Mutating a nanobody against a Streptomyces Aha1-like protein

The target is the activator of Hsp90 ATPase homologue 1/2-like C-terminal domain-containing protein from Streptomyces.

Target sequence: MAEQIPPGTSTSHGDTHTVRFVVPLAHPEERVWLALTTPGGLRGWLAEAEVLQARLGGAVTLRWLNTKPATVVSGTVTAWDVERIVEYTVEVHGRMRFHIEPGGPPGSTVLRFTNEFRGTDDLRLDCLAGWHDHFTYLADFLDGRAADWAAWSRERWQDLRDRYEARDFGAT

Starting nanobody, numbered sequentially along the chain: EVQLVESGGGLVQPGRSLTLSCAASGFTGIIAFMGWYRQAPGKQRELVAAINLRETDYADSVKGRFTISRDNAKNSIYLQMNSLRPEDTALYYCAARLGFFSRDYWGQGTQVTVSS

All structures and changes in binding described here are computed predictions, not laboratory measurements.

The first trial puts glutamate in place of the binder's Ala50 and histidine in place of its Phe101, and it underperforms the starting design in silico. Glutamate still rests on target Pro69. Phe101, in CDR3, lies against target Cys127, Gly130, Trp131 and His134; histidine hydrogen-bonds to His134 but leaves Cys127 and Trp131, perhaps being too polar for them. The starting design remains the template, the best design so far, on which each trial builds.

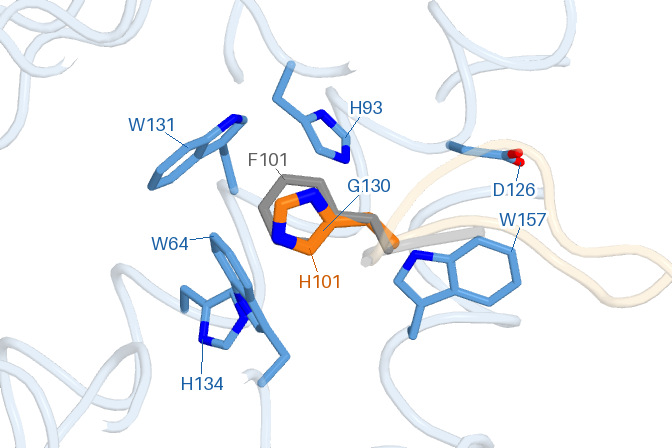
Histidine (orange) in place of Phe101 (gray), with target residues including Gly130, Trp131 and His134 in blue. Throughout, dashed lines are the polar contacts of just the one model drawn; some don't hold up in repeat predictions, and the text doesn't count them.

With threonine in place of Arg54 and leucine in place of Phe101, the binder again underperforms. Arg54, in CDR2, hydrogen-bonds to target Thr61 and Ser74, whereas the short threonine only grazes Val72. Leucine keeps most of the ring's contacts but trades target His134 for His93. Either loss could matter.

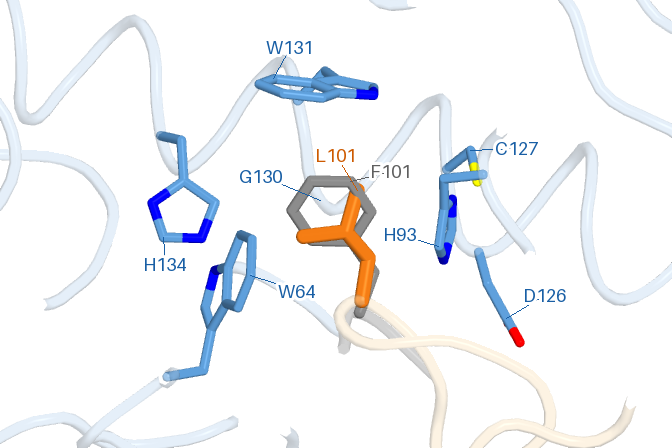
Leucine in place of Phe101, with target His93, Cys127, Trp131 and His134.

Tyrosine in place of Leu53, paired with valine in place of Leu98, underperforms the template. Tyrosine stays on target Glu91 and adds Val92, but the shorter valine gives up a hydrophobic contact with target Leu123. CDR3 also loses hydrogen bonds to target Asp122 and Asp126, suggesting a poorer fit for that loop.

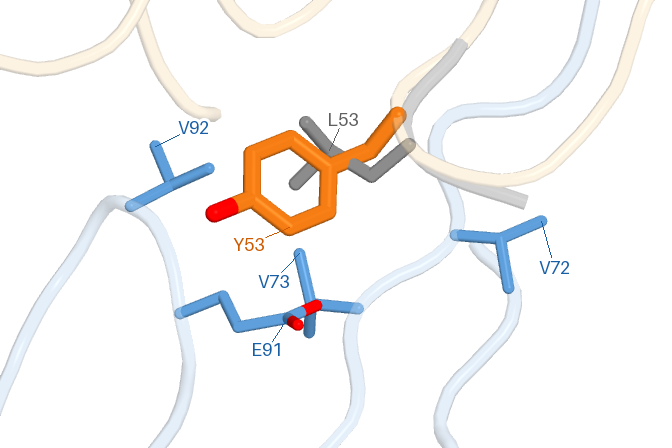
Tyrosine in place of Leu53, with target Val72, Val73, Glu91 and Val92.

Next come phenylalanine in place of Ala32 and leucine in place of Phe101, which underperform by a wide margin. Where alanine hardly reaches the target, the new CDR1 ring presses on Thr71, Val72, Val73 and Val92. Yet hydrogen bonds to target Thr61, Thr67 and Ala70 disappear, and leucine again misses His134. The added bulk may push neighboring binder residues off their partners.

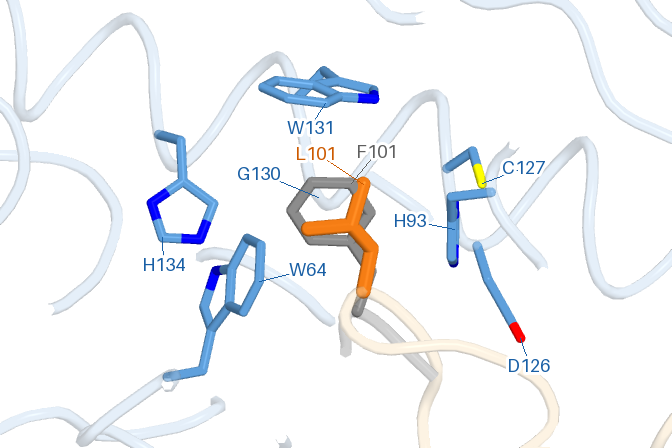
Leucine in place of Phe101, with target Cys127, Gly130, Trp131 and His134.

Alanine in place of Phe33 and methionine in place of Phe101 together outperform the template in silico. Alanine largely releases target Pro69, while the binder's Tyr37 and Arg97 gain hydrogen bonds to the backbone of target Lys68, possibly because removing the ring makes room. The flexible methionine keeps target Gly130 and His134 and exchanges Cys127 and Trp131 for packing on Asp133, Trp152 and Trp157. Neither mutation can be credited alone, and both enter the template.

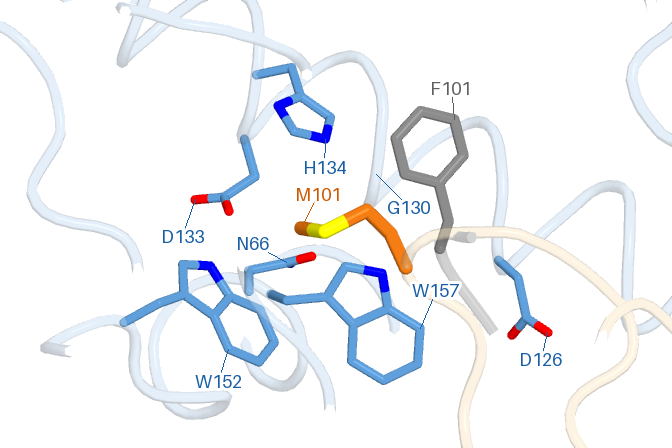
Methionine in place of Phe101, with target Gly130, His134, Trp152 and Trp157.

A design with asparagine in place of Leu53 and valine in place of Arg97 underperforms this new template. Asparagine retains the contact with target Glu91. Valine sits against target Thr67, Pro69 and Thr71, but its side chain cannot replace arginine's hydrogen bonds to that loop. The bond from binder Tyr37 goes too, so lost polar contacts are a plausible cause.

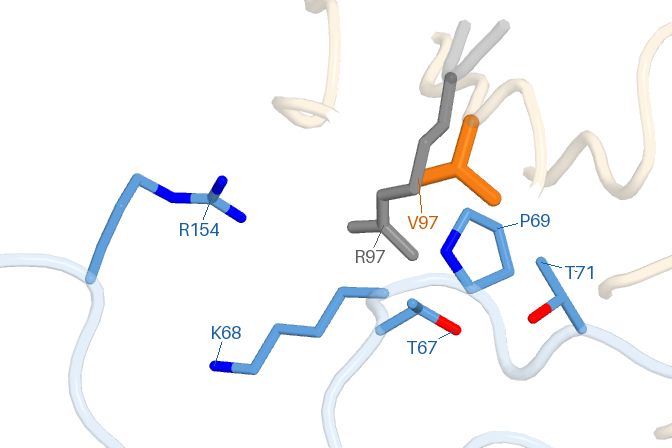
Valine in place of Arg97, with target Thr67, Lys68, Pro69 and Thr71.

Serine in place of Gly99 with histidine in place of Ser102 also underperforms. Serine adds a hydrogen bond to target His93, which glycine only brushes. Histidine reaches target Asn66 and Trp152 but gives up the bond to Asp126, and binder Tyr105 loses its bond to target Asp122. The new contacts apparently do not make up for those with the two aspartates.

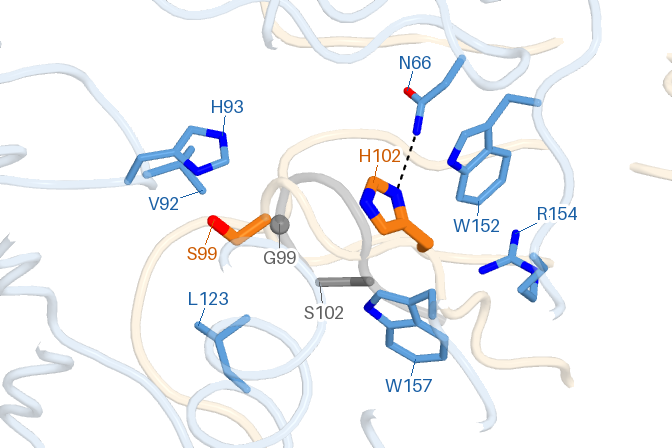
Histidine in place of Ser102 and serine in place of Gly99, with target Asn66, His93 and Trp152.

When lysine goes in place of Gly99 and serine in place of Arg103, the result underperforms in silico. Lysine fills out glycine's faint contacts, lying along target Val92, His93, Leu123 and Cys127, but these mostly nonpolar surroundings may suit a charge poorly. Serine hydrogen-bonds to target Asp126, at the cost of arginine's salt bridge to Asp122 and its packing on Trp157.

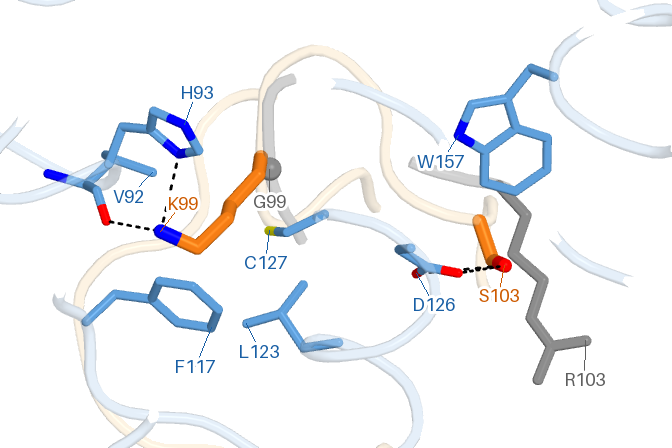
Lysine in place of Gly99 and serine in place of Arg103, with target Val92, Leu123, Asp126 and Trp157.

Threonine in place of Glu55 and arginine in place of Phe100 underperform severely. In the template, Glu55 forms a salt bridge with target Arg63, and Phe100 nestles against target Trp64, Thr71 and His93. The mutant cannot be placed reliably on the target, so its contacts are unknown. A charge at the hydrophobic position 100 is a reasonable suspect, though it is not tested alone.

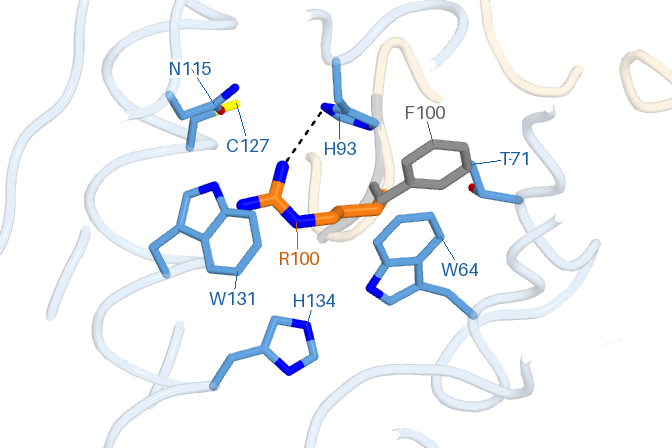
Arginine in place of Phe100, with target Trp64, Thr71, His93 and Trp131.

With histidine in place of Arg97 and leucine in place of Phe100, the binder outperforms the template. Histidine gives up arginine's hydrogen bonds but packs against target Thr67 and Thr71, and it probably relieves repulsion from nearby Arg154. Leucine keeps the backbone hydrogen bond to target His93 and moves from Trp64 and Thr71 to Val92, Phe117 and Leu123, a patch well suited to an aliphatic side chain. The binder's Ala32 and Ala33 also settle onto target Thr71. Both mutations are carried forward.

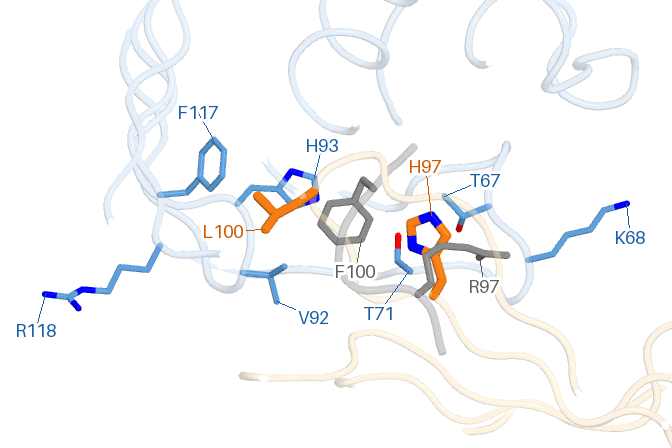
Leucine in place of Phe100 and histidine in place of Arg97, with target Thr67, Thr71, Val92, His93 and Phe117.

Valine in place of Arg54, combined with phenylalanine in place of Met101, greatly underperforms the updated template. Valine keeps target Val72 but loses Thr61. Phenylalanine covers nearly the surface that methionine now occupies, missing only target His93, and binder Arg103 loses a salt bridge to target Asp126. These modest changes do not fully explain so large a drop.

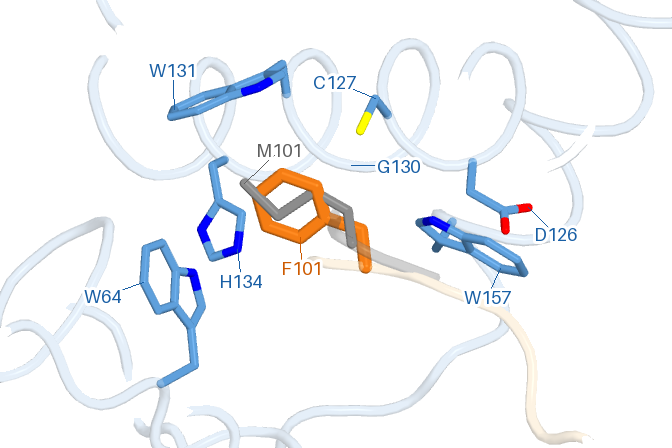
Phenylalanine in place of Met101, with target Trp64, Cys127, Trp131 and His134.

The next trial puts aspartate in place of Asn52 and glycine in place of Ser102, and it too underperforms heavily. Asn52 hydrogen-bonds to the backbone of target Ala70 and leans on Val72; aspartate, whose charged side chain cannot donate such a bond, scarcely meets either. Glycine loses serine's packing on target Asp126 but makes a backbone bond to Arg154. The whole binder shifts, suggesting that one or both original residues help position it.

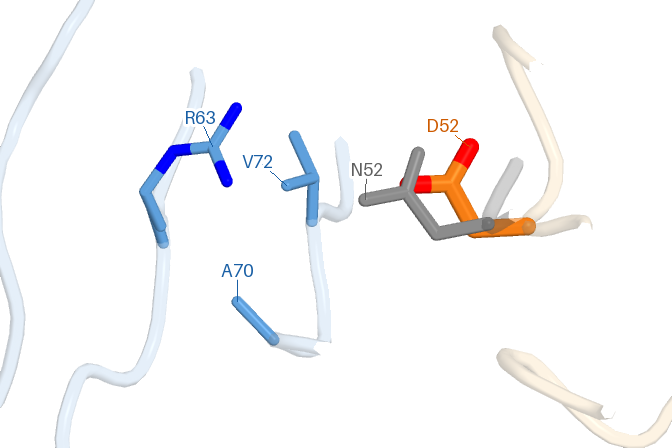
Aspartate in place of Asn52, with target Arg63, Ala70 and Val72.

Phenylalanine in place of Leu100 with leucine in place of Arg103 underperforms by a large margin in silico. The ring keeps all of Leu100's contacts and adds target Cys127. At 103, leucine still touches target Trp157 but cannot form arginine's salt bridges to Asp122 and Asp126, which looks like the more serious change.

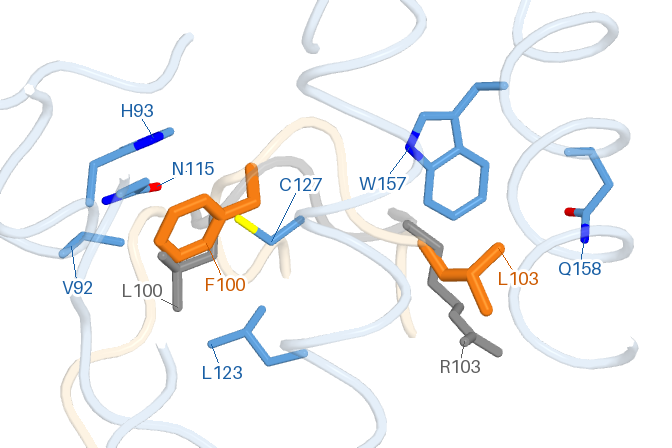
Phenylalanine in place of Leu100 and leucine in place of Arg103, with target His93, Leu123, Cys127 and Trp157.

A binder carrying isoleucine in place of Gly99 and phenylalanine in place of Leu100 underperforms. Isoleucine packs on target Val92, His93, Leu123 and Cys127, taking over much of Leu100's patch. The ring lies instead against target Trp64, His93, Met96 and Trp131, and the backbone hydrogen bond to His93 is lost. Two bulky neighbors seem to compete for limited space.

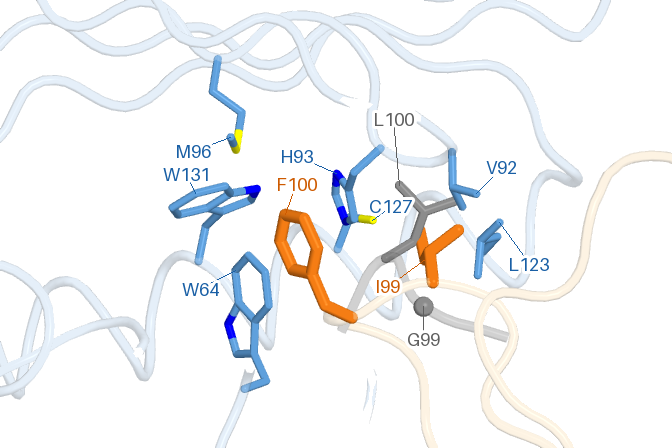
Phenylalanine in place of Leu100 and isoleucine in place of Gly99, with target Trp64, His93, Met96 and Leu123.

Threonine in place of Glu55 and phenylalanine in place of Met101 outperform the template in silico. Glu55 pairs with target Arg63 but also sits near the target's Glu50. Neutral threonine may ease that repulsion, while binder Asp57 takes over the salt bridge. Phenylalanine contacts the same residues as methionine, perhaps more snugly, and binder Asn52 loses its hydrogen bond to target Ala70. Both mutations join the template. Each appeared earlier in a pair that greatly underperformed, which casts suspicion on those partners, arginine at 100 and valine at 54.

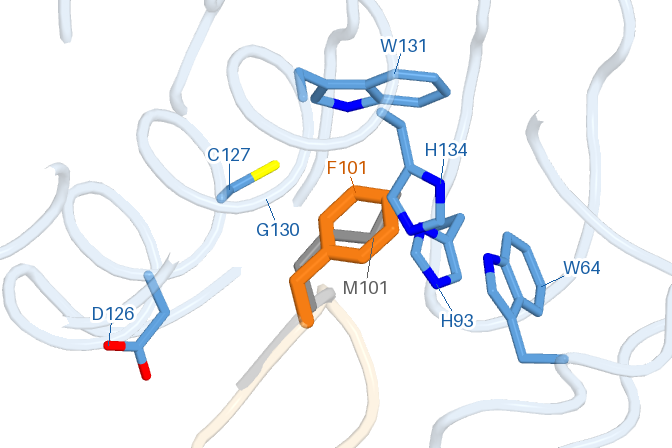
Phenylalanine in place of Met101, with target Trp64, His93, Cys127, Trp131 and His134.

Against this template, tyrosine in place of Arg54 with glutamine in place of Asp57 underperforms sharply. Tyrosine still touches target Ser74 and hydrogen-bonds to Glu91, but it lacks arginine's salt bridge to Glu91, bond to Ser74 and packing on Val72. Glutamine only skims target Arg63. Losing two salt bridges at once probably contributes to the size of the effect.

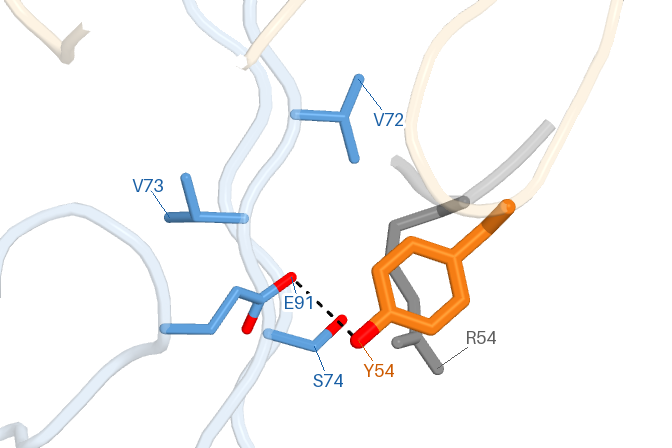
Tyrosine in place of Arg54, with target Val72, Ser74 and Glu91.

Asparagine in place of Asp57 and leucine in place of Arg103 likewise underperform by a wide margin. Asparagine loses the salt bridge to target Arg63 and finds no stable partner. Leucine lies against target Arg154 and Trp157 but forfeits the bridge to Asp126. Again, neutral side chains appear to be poor substitutes for paired charges.

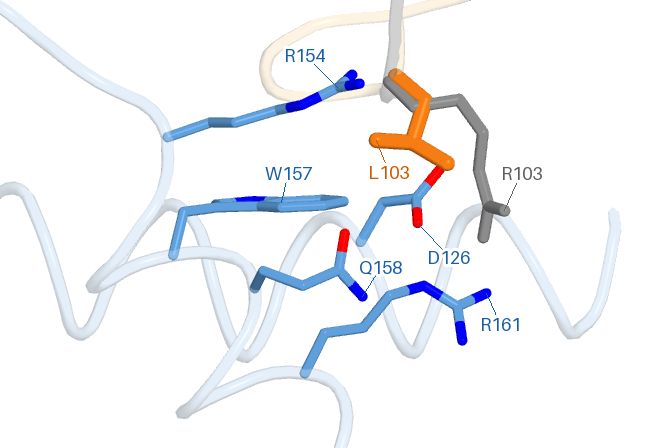
Leucine in place of Arg103, with target Asp126, Arg154 and Trp157.

With lysine in place of Arg54 and glutamine in place of His97, the design underperforms in silico. Lysine preserves the salt bridge to target Glu91 but leaves Val72 and Ser74, hinting that arginine offers more than charge. Glutamine keeps target Thr67, adds Pro69 and bonds to the Lys68 backbone, but it loses Thr71, as do the binder's Ala32 and Ala33. The template is unchanged.

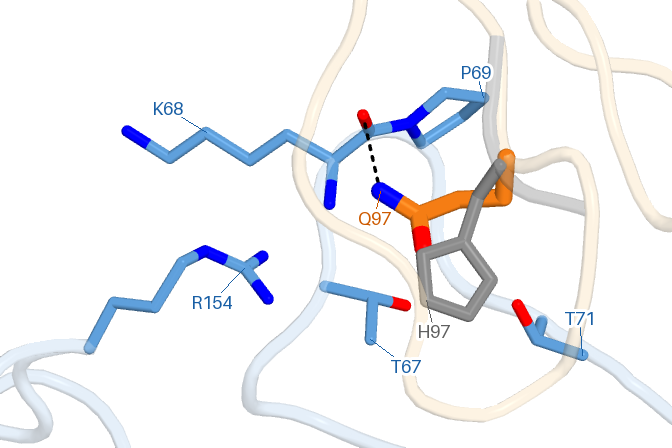
Glutamine in place of His97, with target Thr67, Lys68, Pro69 and Thr71.

The best design overall has alanine in place of Phe33, threonine in place of Glu55, histidine in place of Arg97 and leucine in place of Phe100, with position 101 back at phenylalanine. It far outperforms the starting nanobody in silico, and its interface is predicted with confidence.

Final sequence: EVQLVESGGGLVQPGRSLTLSCAASGFTGIIAAMGWYRQAPGKQRELVAAINLRTTDYADSVKGRFTISRDNAKNSIYLQMNSLRPEDTALYYCAAHLGLFSRDYWGQGTQVTVSS

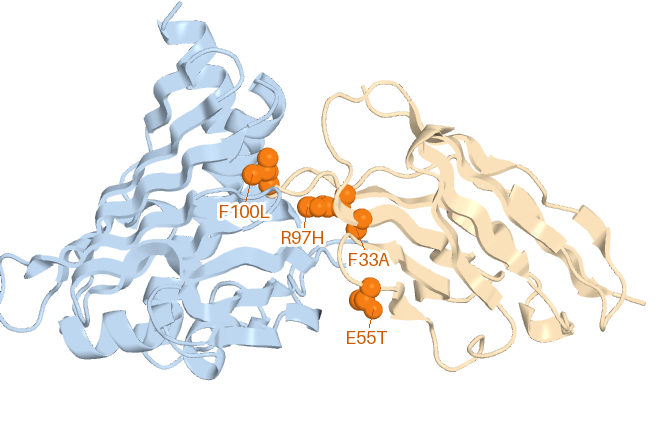
The final complex, with the target in pale blue, the binder in pale orange and side chains that differ from the start as orange spheres.

The predictions favor a hydrophobic center in CDR3. Leucine at binder position 100 fits target Val92, His93, Phe117 and Leu123, while phenylalanine at 101, or methionine in earlier templates, lies along the target helix bearing Gly130 and His134. Facing the target loop from Thr67 to Thr71, the favored binder has small alanines at 32, 33 and 50 and histidine at 97. Around this center, the predictions favor matched charges: binder Arg54 with target Glu91, binder Asp57 with target Arg63, and binder Arg103 with target Asp126. They also favor neutral threonine at 55 and keeping the binder's Asn52, Leu98, Gly99 and Ser102.

Because mutations come in pairs throughout, each single preference is an inference. Taken together, the predictions argue against bulk at binder position 32, any of the tested side chains at 99, a charged or polar residue at 100 or 101, and giving up the salt bridges at 54, 57 and 103, even when the replacement makes new contacts.